Scientist: This site on a 5-formyltetrahydrofolate cyclo-ligase from Pseudomonadota mixes tyrosines and aliphatic side chains with arginines and lysines. How can a nanobody cover the greasy surfaces while accommodating all that positive charge?

The target is: MNVPDDRARRKALRLELVGRRQAMDAATLAPLHAALETRVEALLTQLRPASVGFTWPYRGEFDALPLMRRWLATDPARWAALPVVGEKGQPMTFRRWAPDTVMATDRYGIPYPADGEAVVPALLLIPCNGFDGRGYRLGYGAGHYDRTLAALVPTPVAVGVAIEDGRLDDLQPQPHDLPMDWIVTEADTFTSHR

The starting nanobody is: QVQLVESGGGPVEAGGSLRLSCAASGRISDNYAFAWFRQAPGKEREFLSVLRWGDGTTSIADSVKGRFTMSRDPAKITVYLQMNGLKPEDTAVYYCAAMVNISPYLFEDAEEYDDWGQGTQVTVSS

This is the structural model for those sequences.
Amino acid sequence: MNVPDDRARRKALRLELVGRRQAMDAATLAPLHAALETRVEALLTQLRPASVGFTWPYRGEFDALPLMRRWLATDPARWAALPVVGEKGQPMTFRRWAPDTVMATDRYGIPYPADGEAVVPALLLIPCNGFDGRGYRLGYGAGHYDRTLAALVPTPVAVGVAIEDGRLDDLQPQPHDLPMDWIVTEADTFTSHR
Amino acid sequence: QVQLVESGGGPVEAGGSLRLSCAASGRISDNYAFAWFRQAPGKEREFLSVLRWGDGTTSIADSVKGRFTMSRDPAKITVYLQMNGLKPEDTAVYYCAAMVNISPYLFEDAEEYDDWGQGTQVTVSS
């Protein structure tokens, strides 16, 4: 498979899927995100991670902030983290986040914790613009999570978070693409490993 | 698809200023992004700046931060690159480009831009 052909195909898929999601109004998205939040919360209750890395939502993505505020409030031993995007081609790092964390904005316009040492969360909530039944995800095309999952030690449990509109038959993953351990949608929770 | 026409290039003395314009026509929506790139002889195309059409927010490459500023006129559907403190190493063909911007991360990659202008030459004499 030629790399240029795969890049064009993935770009077309992203344009279609992200475009459809961004065209959904709040009345359409809100019940999907509410059901999704319930399923993510149930999975966190099942897996009991000591720490969770999540993301600041971008243009219609699931907003995990309310869930993470409640999850942190329930047990003071828990901690949360947000990604810090560095130089092009480098894995992301994570910094601790709490509701009172002082935030900065990166060159991409994404909020991140202004200070703190790099940490490794036990579990990552990873936004997916698309996904397939084998747990491969379609992100925004920069490769951030694939590089990050390859670099973090110990490897976090990877939980892809998506809406069912993003379900695809076959993403045709590249050799270095990593599948999610779990996929959670508003209608389904499944493991890619069995 | 968007058509892009650059103007405002030309010769300028070192330390001088130029304002490049890029007039856009065609169907433009709030999710478009417009960027300036440049290419000097024998070098790869270099990202300079991006403007997100929906809210007018910009990002600028570190190499020109403090000297170059990107802006827009929504009524004329035009983006601008104000270049101050020009140096001989700024000599290049300057290109305007556009894409439907659905990713926060890919605006620096020239391959992601679907529409390109013809380019305008900027020549900075010492």

Colleague: It relies mostly on CDR3, which meets both the target's helical residues and its loops. The structures and binding outcomes here are all computational estimates, and none has been measured. Numbering is sequential along each chain, without an antibody scheme. Each variant is compared with the reference, the best design so far.

Scientist: Take V100W/E108Q in CDR3. Binder V100 rests against target L15, and binder E108 grazes target R107 and Y108. Is it worth pursuing?

Colleague: No, it is predicted to bind far worse. No reliable pose emerges. Tryptophan may be too bulky beside that helix, but the lost charge could also matter.

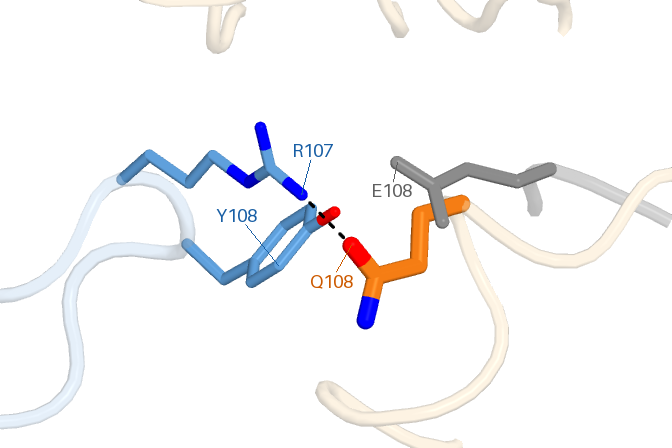
E108Q near target R107 and Y108, with the old side chain gray, the new one orange and target residues blue. Only one of the repeated predictions is pictured each time, with dashes for its possible hydrogen bonds; a bond that most other predictions lack is treated as absent in the text.

Scientist: In R52D/P104T, CDR2's R52 skims target R107 and Y108, while CDR3's P104 lies against target Y58 and Y140. Gain or loss?

Colleague: Seemingly a loss in predicted binding. D52 forms a salt bridge with target R59. T104 touches target Y58 and Y108 and hydrogen-bonds to Y58 through its backbone, but leaves Y140. Binder S103 also loses its hydrogen bond to that residue's backbone. Proline's rigidity may be missed, though either substitution could be responsible.

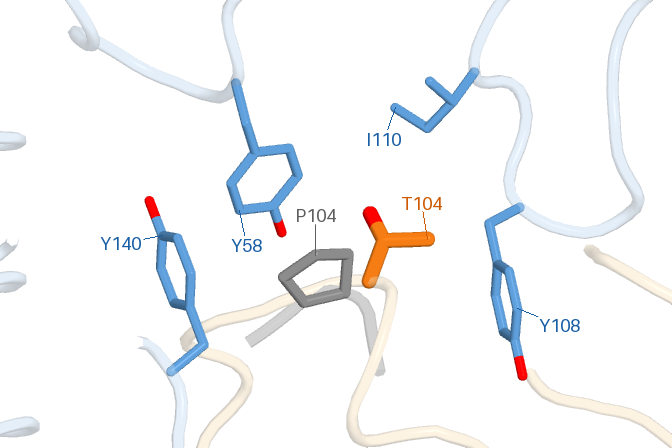
P104T with target Y58, Y108, I110 and Y140.

Scientist: Characterise N31V. This CDR1 asparagine only brushes target R59.

Colleague: Strongly unfavourable in the prediction, with no dependable binding pose. So light a contact doesn't explain that. Perhaps the polar amide supports the loop's shape or suits the nearby arginine in a way valine cannot.

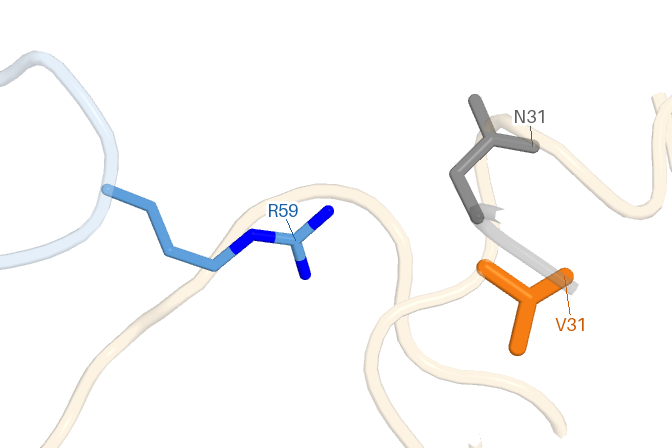
N31V beside target R59.

Scientist: P104L/L106Y replaces the proline on target Y58 and Y140, and the CDR3 leucine on target G141 and A142. Is it worth pursuing?

Colleague: No, expected binding is much weaker, and the complex can't be modelled with confidence. Both side chains grow and proline's backbone constraint disappears, so crowding and loosening of the loop are both plausible.

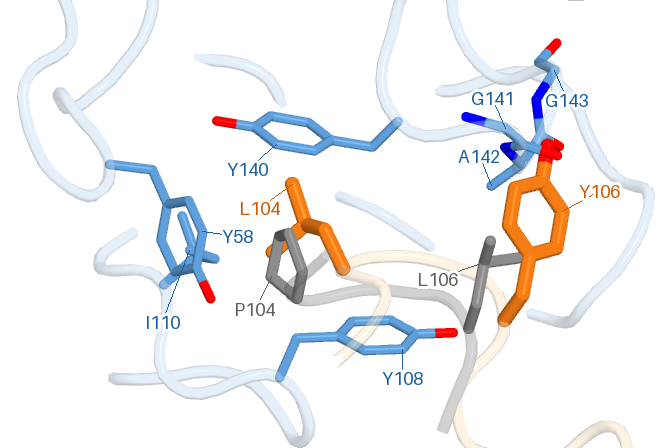
P104L/L106Y overlaid on the reference pose, near target Y58, Y140, G141 and A142.

Scientist: What about Y113K, at a CDR3 tyrosine that hardly reaches target K11?

Colleague: A large predicted loss, leaving no trustworthy pose. The contacts say little about why. The ring may support CDR3's own fold, or an added positive charge may be unwelcome near this basic helix.

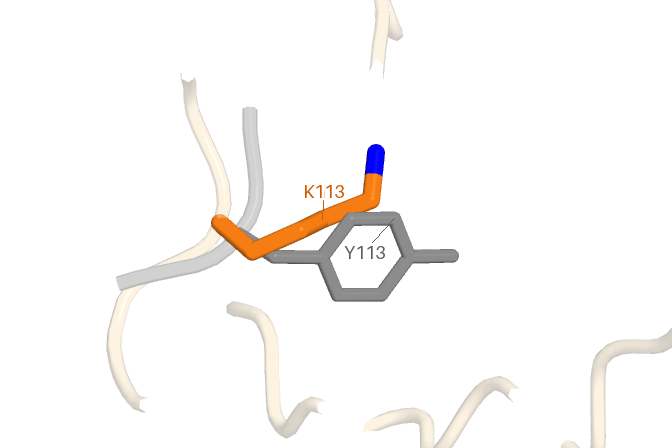
Y113K overlaid on the reference pose, with no target residue close enough to draw.

Scientist: Binder Y105 nestles among target Y108, Y140, A142 and H144. How does Y105R affect binding?

Colleague: Unfavourably: computed binding suffers. R105 touches target V85, Y108 and I110 and forms a salt bridge with target D106, but gives up the other three contacts. Binder N101 and S103 lose hydrogen bonds too. An ion pair apparently can't replace a flat ring in these aromatic surroundings.

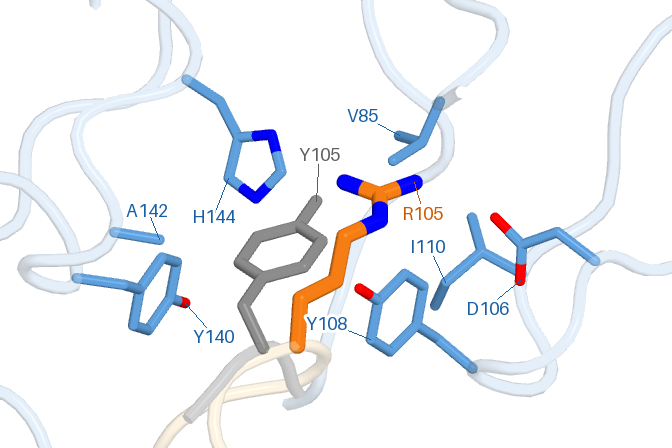
Y105R among target V85, D106, Y108, I110, Y140, A142 and H144.

Scientist: Is P104R worth pursuing? This time only the proline against target Y58 and Y140 changes.

Colleague: No, it is modelled to bind worse. Arginine keeps both contacts and adds target I110, a hydrogen bond to target W56's backbone and a salt bridge with target E61. However, binder Y105 slips off target Y140 and A142, and S103 loses its bond to Y140. Proline probably helps position its neighbours.

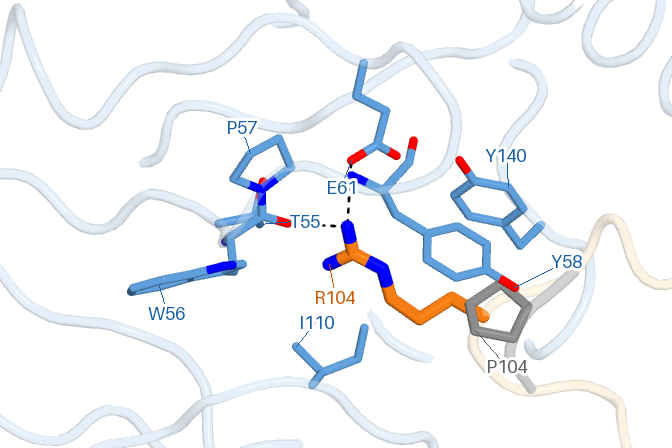
P104R with target W56, Y58, E61, I110 and Y140.

Scientist: CDR3's E112 has a salt bridge to target R7 and a backbone hydrogen bond to target K11. Is E112Q a gain or a loss?

Colleague: A loss, the prediction suggests. The backbone bond survives, but neutral glutamine can't keep the salt bridge. Binder N101, S103 and Y105 also lose contacts, so the charge may help seat the whole loop.

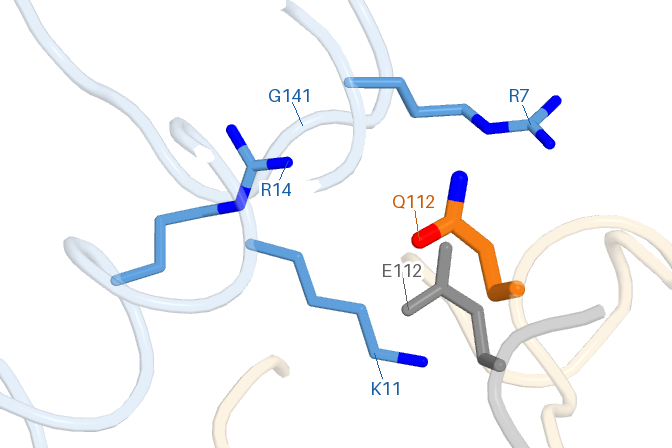
E112Q near target R7, K11 and R14.

Scientist: Characterise F107W/A110P in CDR3. Binder F107 leans on target Y108, and A110 has no lasting target contact.

Colleague: Unfavourable: predicted binding falls. W107 still meets target Y108, and P110 stays out of contact. Binder P104 shifts from target Y140 toward Y108, while S103 and Y105 each lose a contact. The larger ring or the stiffer backbone could be displacing the loop.

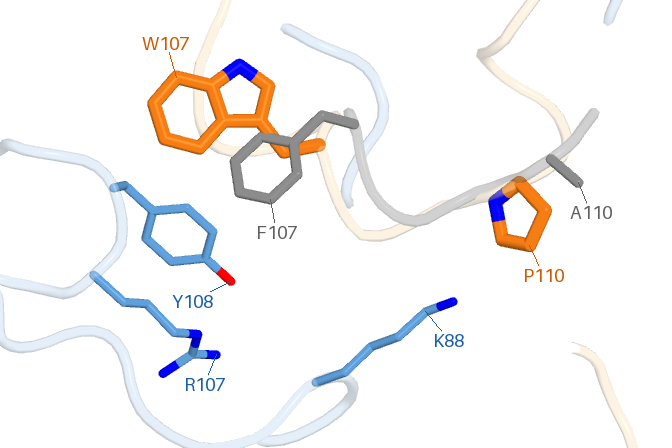
F107W/A110P near target K88, R107 and Y108.

Scientist: Is L106F alone worth pursuing, given the leucine's contact with target G141 and A142?

Colleague: No, binding is expected to weaken. Phenylalanine reaches target M92, Y140, G141, H144 and Y145, but the pose shifts. Binder D62 gains a salt bridge with target R107, while I102 leaves target R14 and L15, and N101 loses its bond to target R59. Accommodating the ring seems to cost the fit elsewhere.

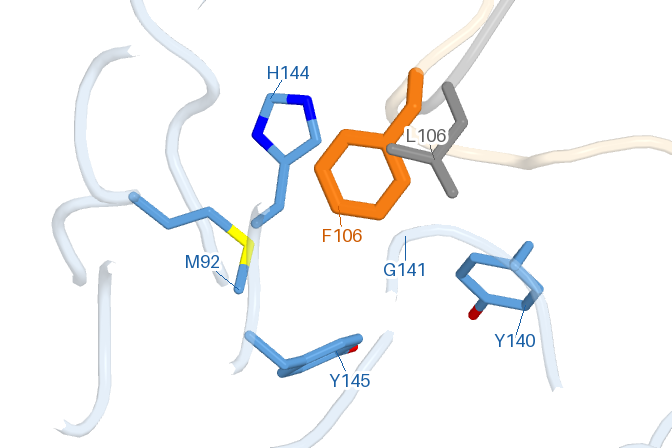
L106F with the earlier binder overlaid on the new pose, near target M92, Y140, G141, H144 and Y145.

Scientist: N31L/D109N changes the asparagine grazing target R59 and the CDR3 aspartate that pairs with target K88. Which way does it go?

Colleague: Toward a heavy predicted loss, with no credible pose. It removes a salt bridge and again makes binder position 31 hydrophobic. N31V makes the latter a suspect, but this pair can't apportion the blame.

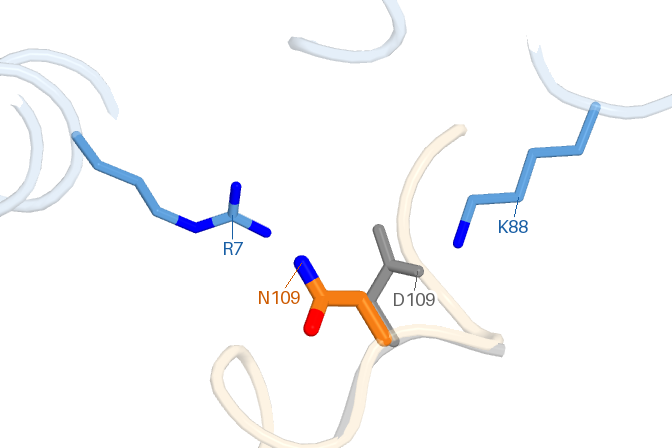
D109N overlaid on the reference pose, near target R7 and K88.

Scientist: Characterise Y105F/D109S. That alters the ring among target Y108, Y140, A142 and H144, along with the same salt bridge to target K88.

Colleague: Neutral: modelled binding is about the same, so the reference stays. F105 keeps the ring's contacts and adds target I110, while S109 hydrogen-bonds to K88. Neither the tyrosine hydroxyl nor this charge looks essential, although opposing effects could be cancelling.

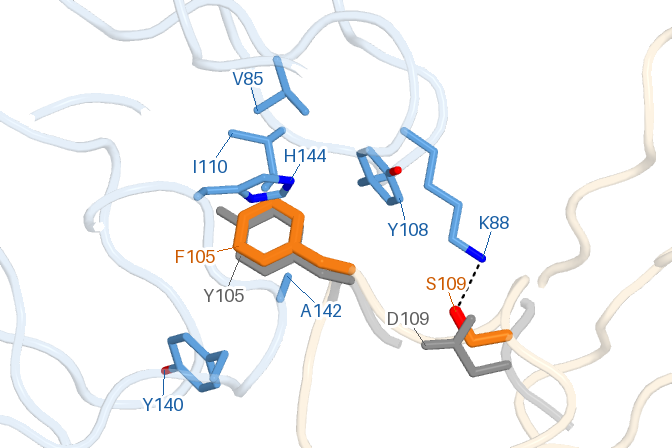
Y105F/D109S near target K88, Y108, I110, Y140, A142 and H144.

Scientist: Is V100I/F107S worth pursuing? Binder V100 sits on target L15, and F107 on target Y108.

Colleague: Yes, it is predicted to bind better and becomes the reference. I100 still meets L15, while S107 makes no persistent contact. Binder N31 now hydrogen-bonds to target R59, and binder R52 to target Y108's backbone, despite approaching R59's like charge. Binder S59 and N101 lose their hydrogen bonds, and I102 leaves target R14. The loops seem to resettle, but neither substitution can be credited alone.

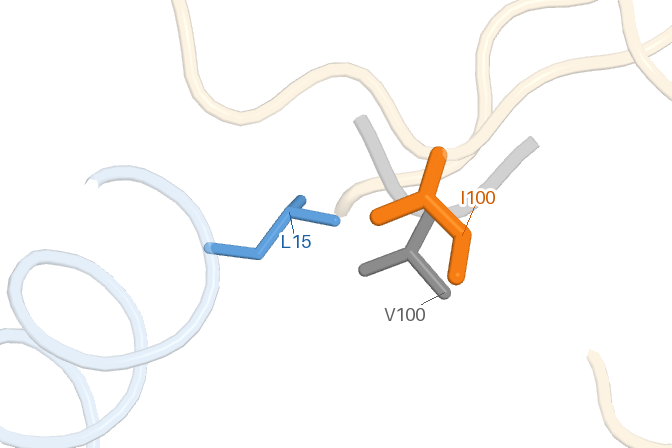
V100I beside target L15.

Scientist: In this reference, CDR3's I102 touches target L15, V18 and Y140. Is I102V a gain or a loss?

Colleague: Seemingly a gain in computed binding, and it is carried forward into the reference. Valine keeps L15 and V18 but no longer touches Y140. With one carbon fewer, it may sit more comfortably against the helix while staying hydrophobic.

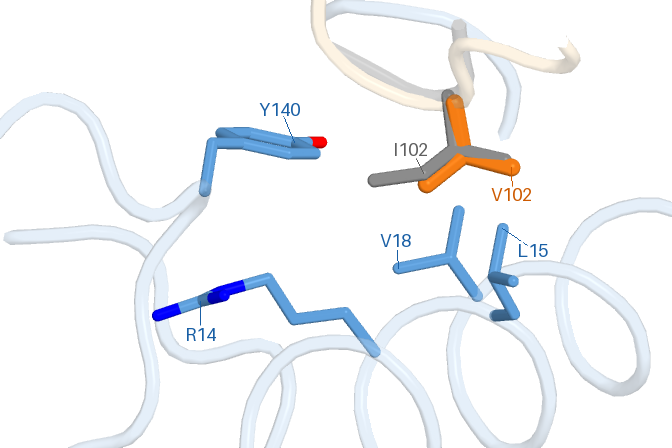
I102V with target R14, L15, V18 and Y140.

Scientist: CDR3's D114 began in a salt bridge with target K11 but now scarcely touches it. What does D114R do?

Colleague: Predicted binding is essentially unaltered, and the reference keeps aspartate. Arginine finds no stable target contact. The position has apparently become peripheral enough to tolerate a charge reversal.

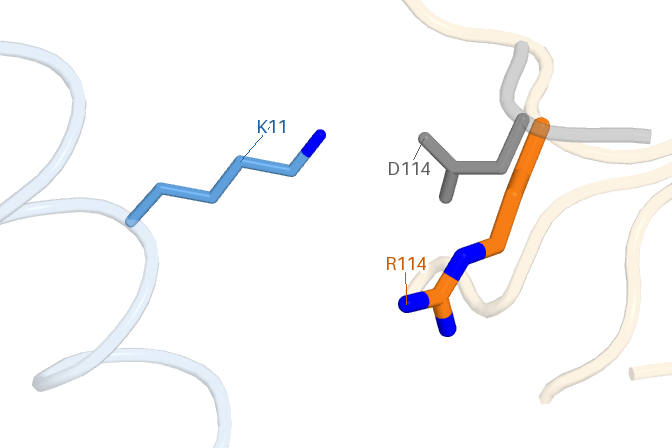
D114R near target K11.

Scientist: Is V102E/S103L worth pursuing? Binder V102 lies on target L15 and V18, and S103 against target Y140.

Colleague: No, it is expected to bind far worse, and no convincing pose appears. A carboxylate is a poor match for that greasy patch, and leucine could crowd the tyrosine. Either might be enough.

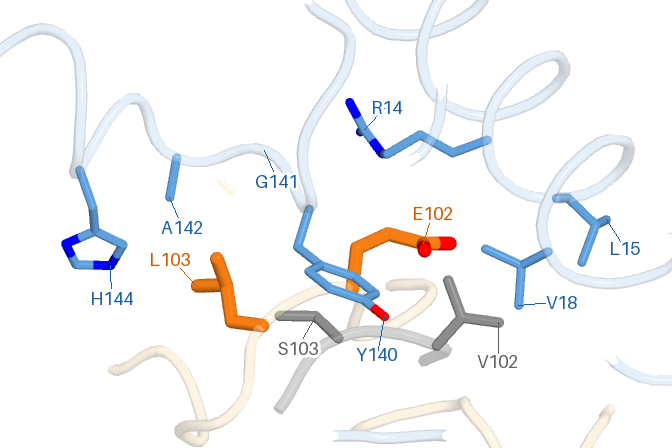
V102E/S103L near target R14, L15, V18 and Y140.

Scientist: T57Q/V102W changes CDR2's threonine on target Y108 and the valine on target L15 and V18. Gain or loss?

Colleague: A steep loss in the prediction, without a well-defined pose. Tryptophan may overfill the space beside the helix, though the longer glutamine could also disturb CDR2's fit.

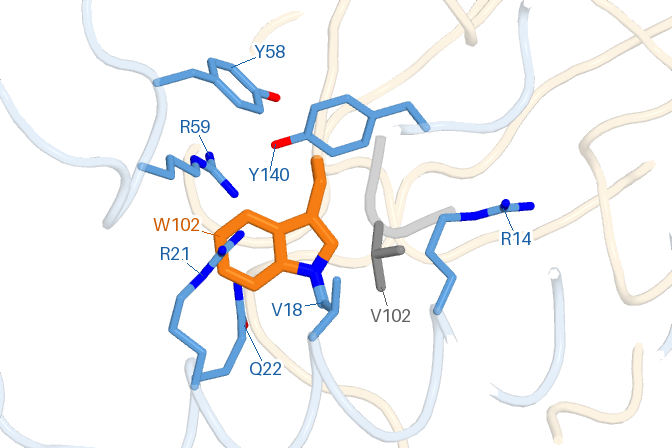
V102W near target R14, V18, R21, Q22, Y58, R59 and Y140.

Scientist: Characterise V102Y alone, at that same contact with target L15 and V18.

Colleague: Unfavourable: modelled binding suffers. Tyrosine keeps both contacts, extends to target G19 and Q22, and makes a backbone hydrogen bond to Q22. Meanwhile, binder N31 loses its own bond to Q22. The ring may intrude on CDR1's partner, consistent with this position preferring something compact.

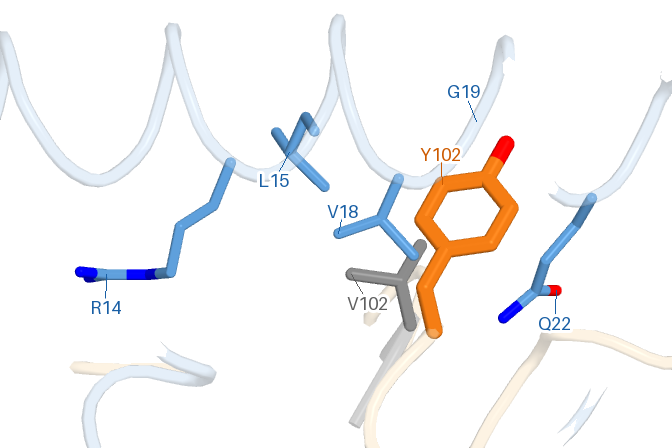
V102Y with target L15, V18, G19 and Q22.

Scientist: Which design comes out best overall?

Colleague: The one carrying V100I/I102V/F107S. It is predicted to bind far better than the start, with moderate confidence in the interface.

Its sequence is: QVQLVESGGGPVEAGGSLRLSCAASGRISDNYAFAWFRQAPGKEREFLSVLRWGDGTTSIADSVKGRFTMSRDPAKITVYLQMNGLKPEDTAVYYCAAMINVSPYLSEDAEEYDDWGQGTQVTVSS

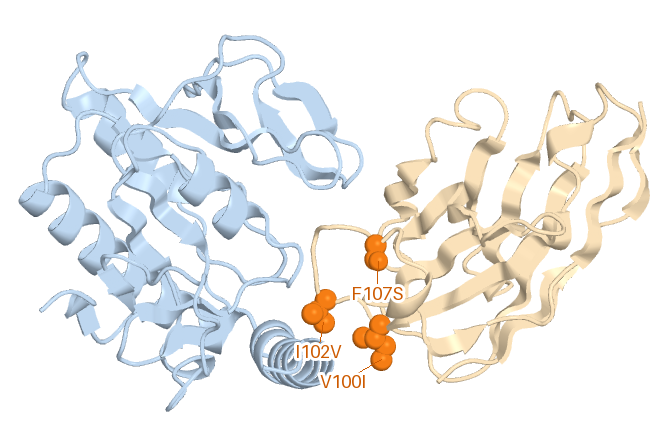
The final complex, with the target pale blue, the binder pale orange and side chains that differ from the start as orange spheres.

Scientist: So what does this target want from a binder?

Colleague: The predictions favour a compact CDR3 tip. That means a small hydrophobic residue at binder 102 against target L15 and V18, then serine and proline at 103 and 104 against target Y140, with the proline also on Y58. They favour an aromatic ring at binder 105 among target Y108, I110, Y140 and H144, and leucine over phenylalanine at 106.

Around that core, they favour polar partners: binder N31 for target Q22 and R59, and an acid or hydrogen-bonding residue at binder 109 for target K88. Binder R52 and T57 also meet target Y108, and binder 107 needs no ring. Binder E112 and Y113 are best kept, though neither is a main contact in the final model.

The predictions argue against extra bulk at binder 102 or 106, arginine at 104 or 105, and a hydrophobic residue at 31. A new salt bridge or broader contact tends not to pay here when it unseats neighbouring residues.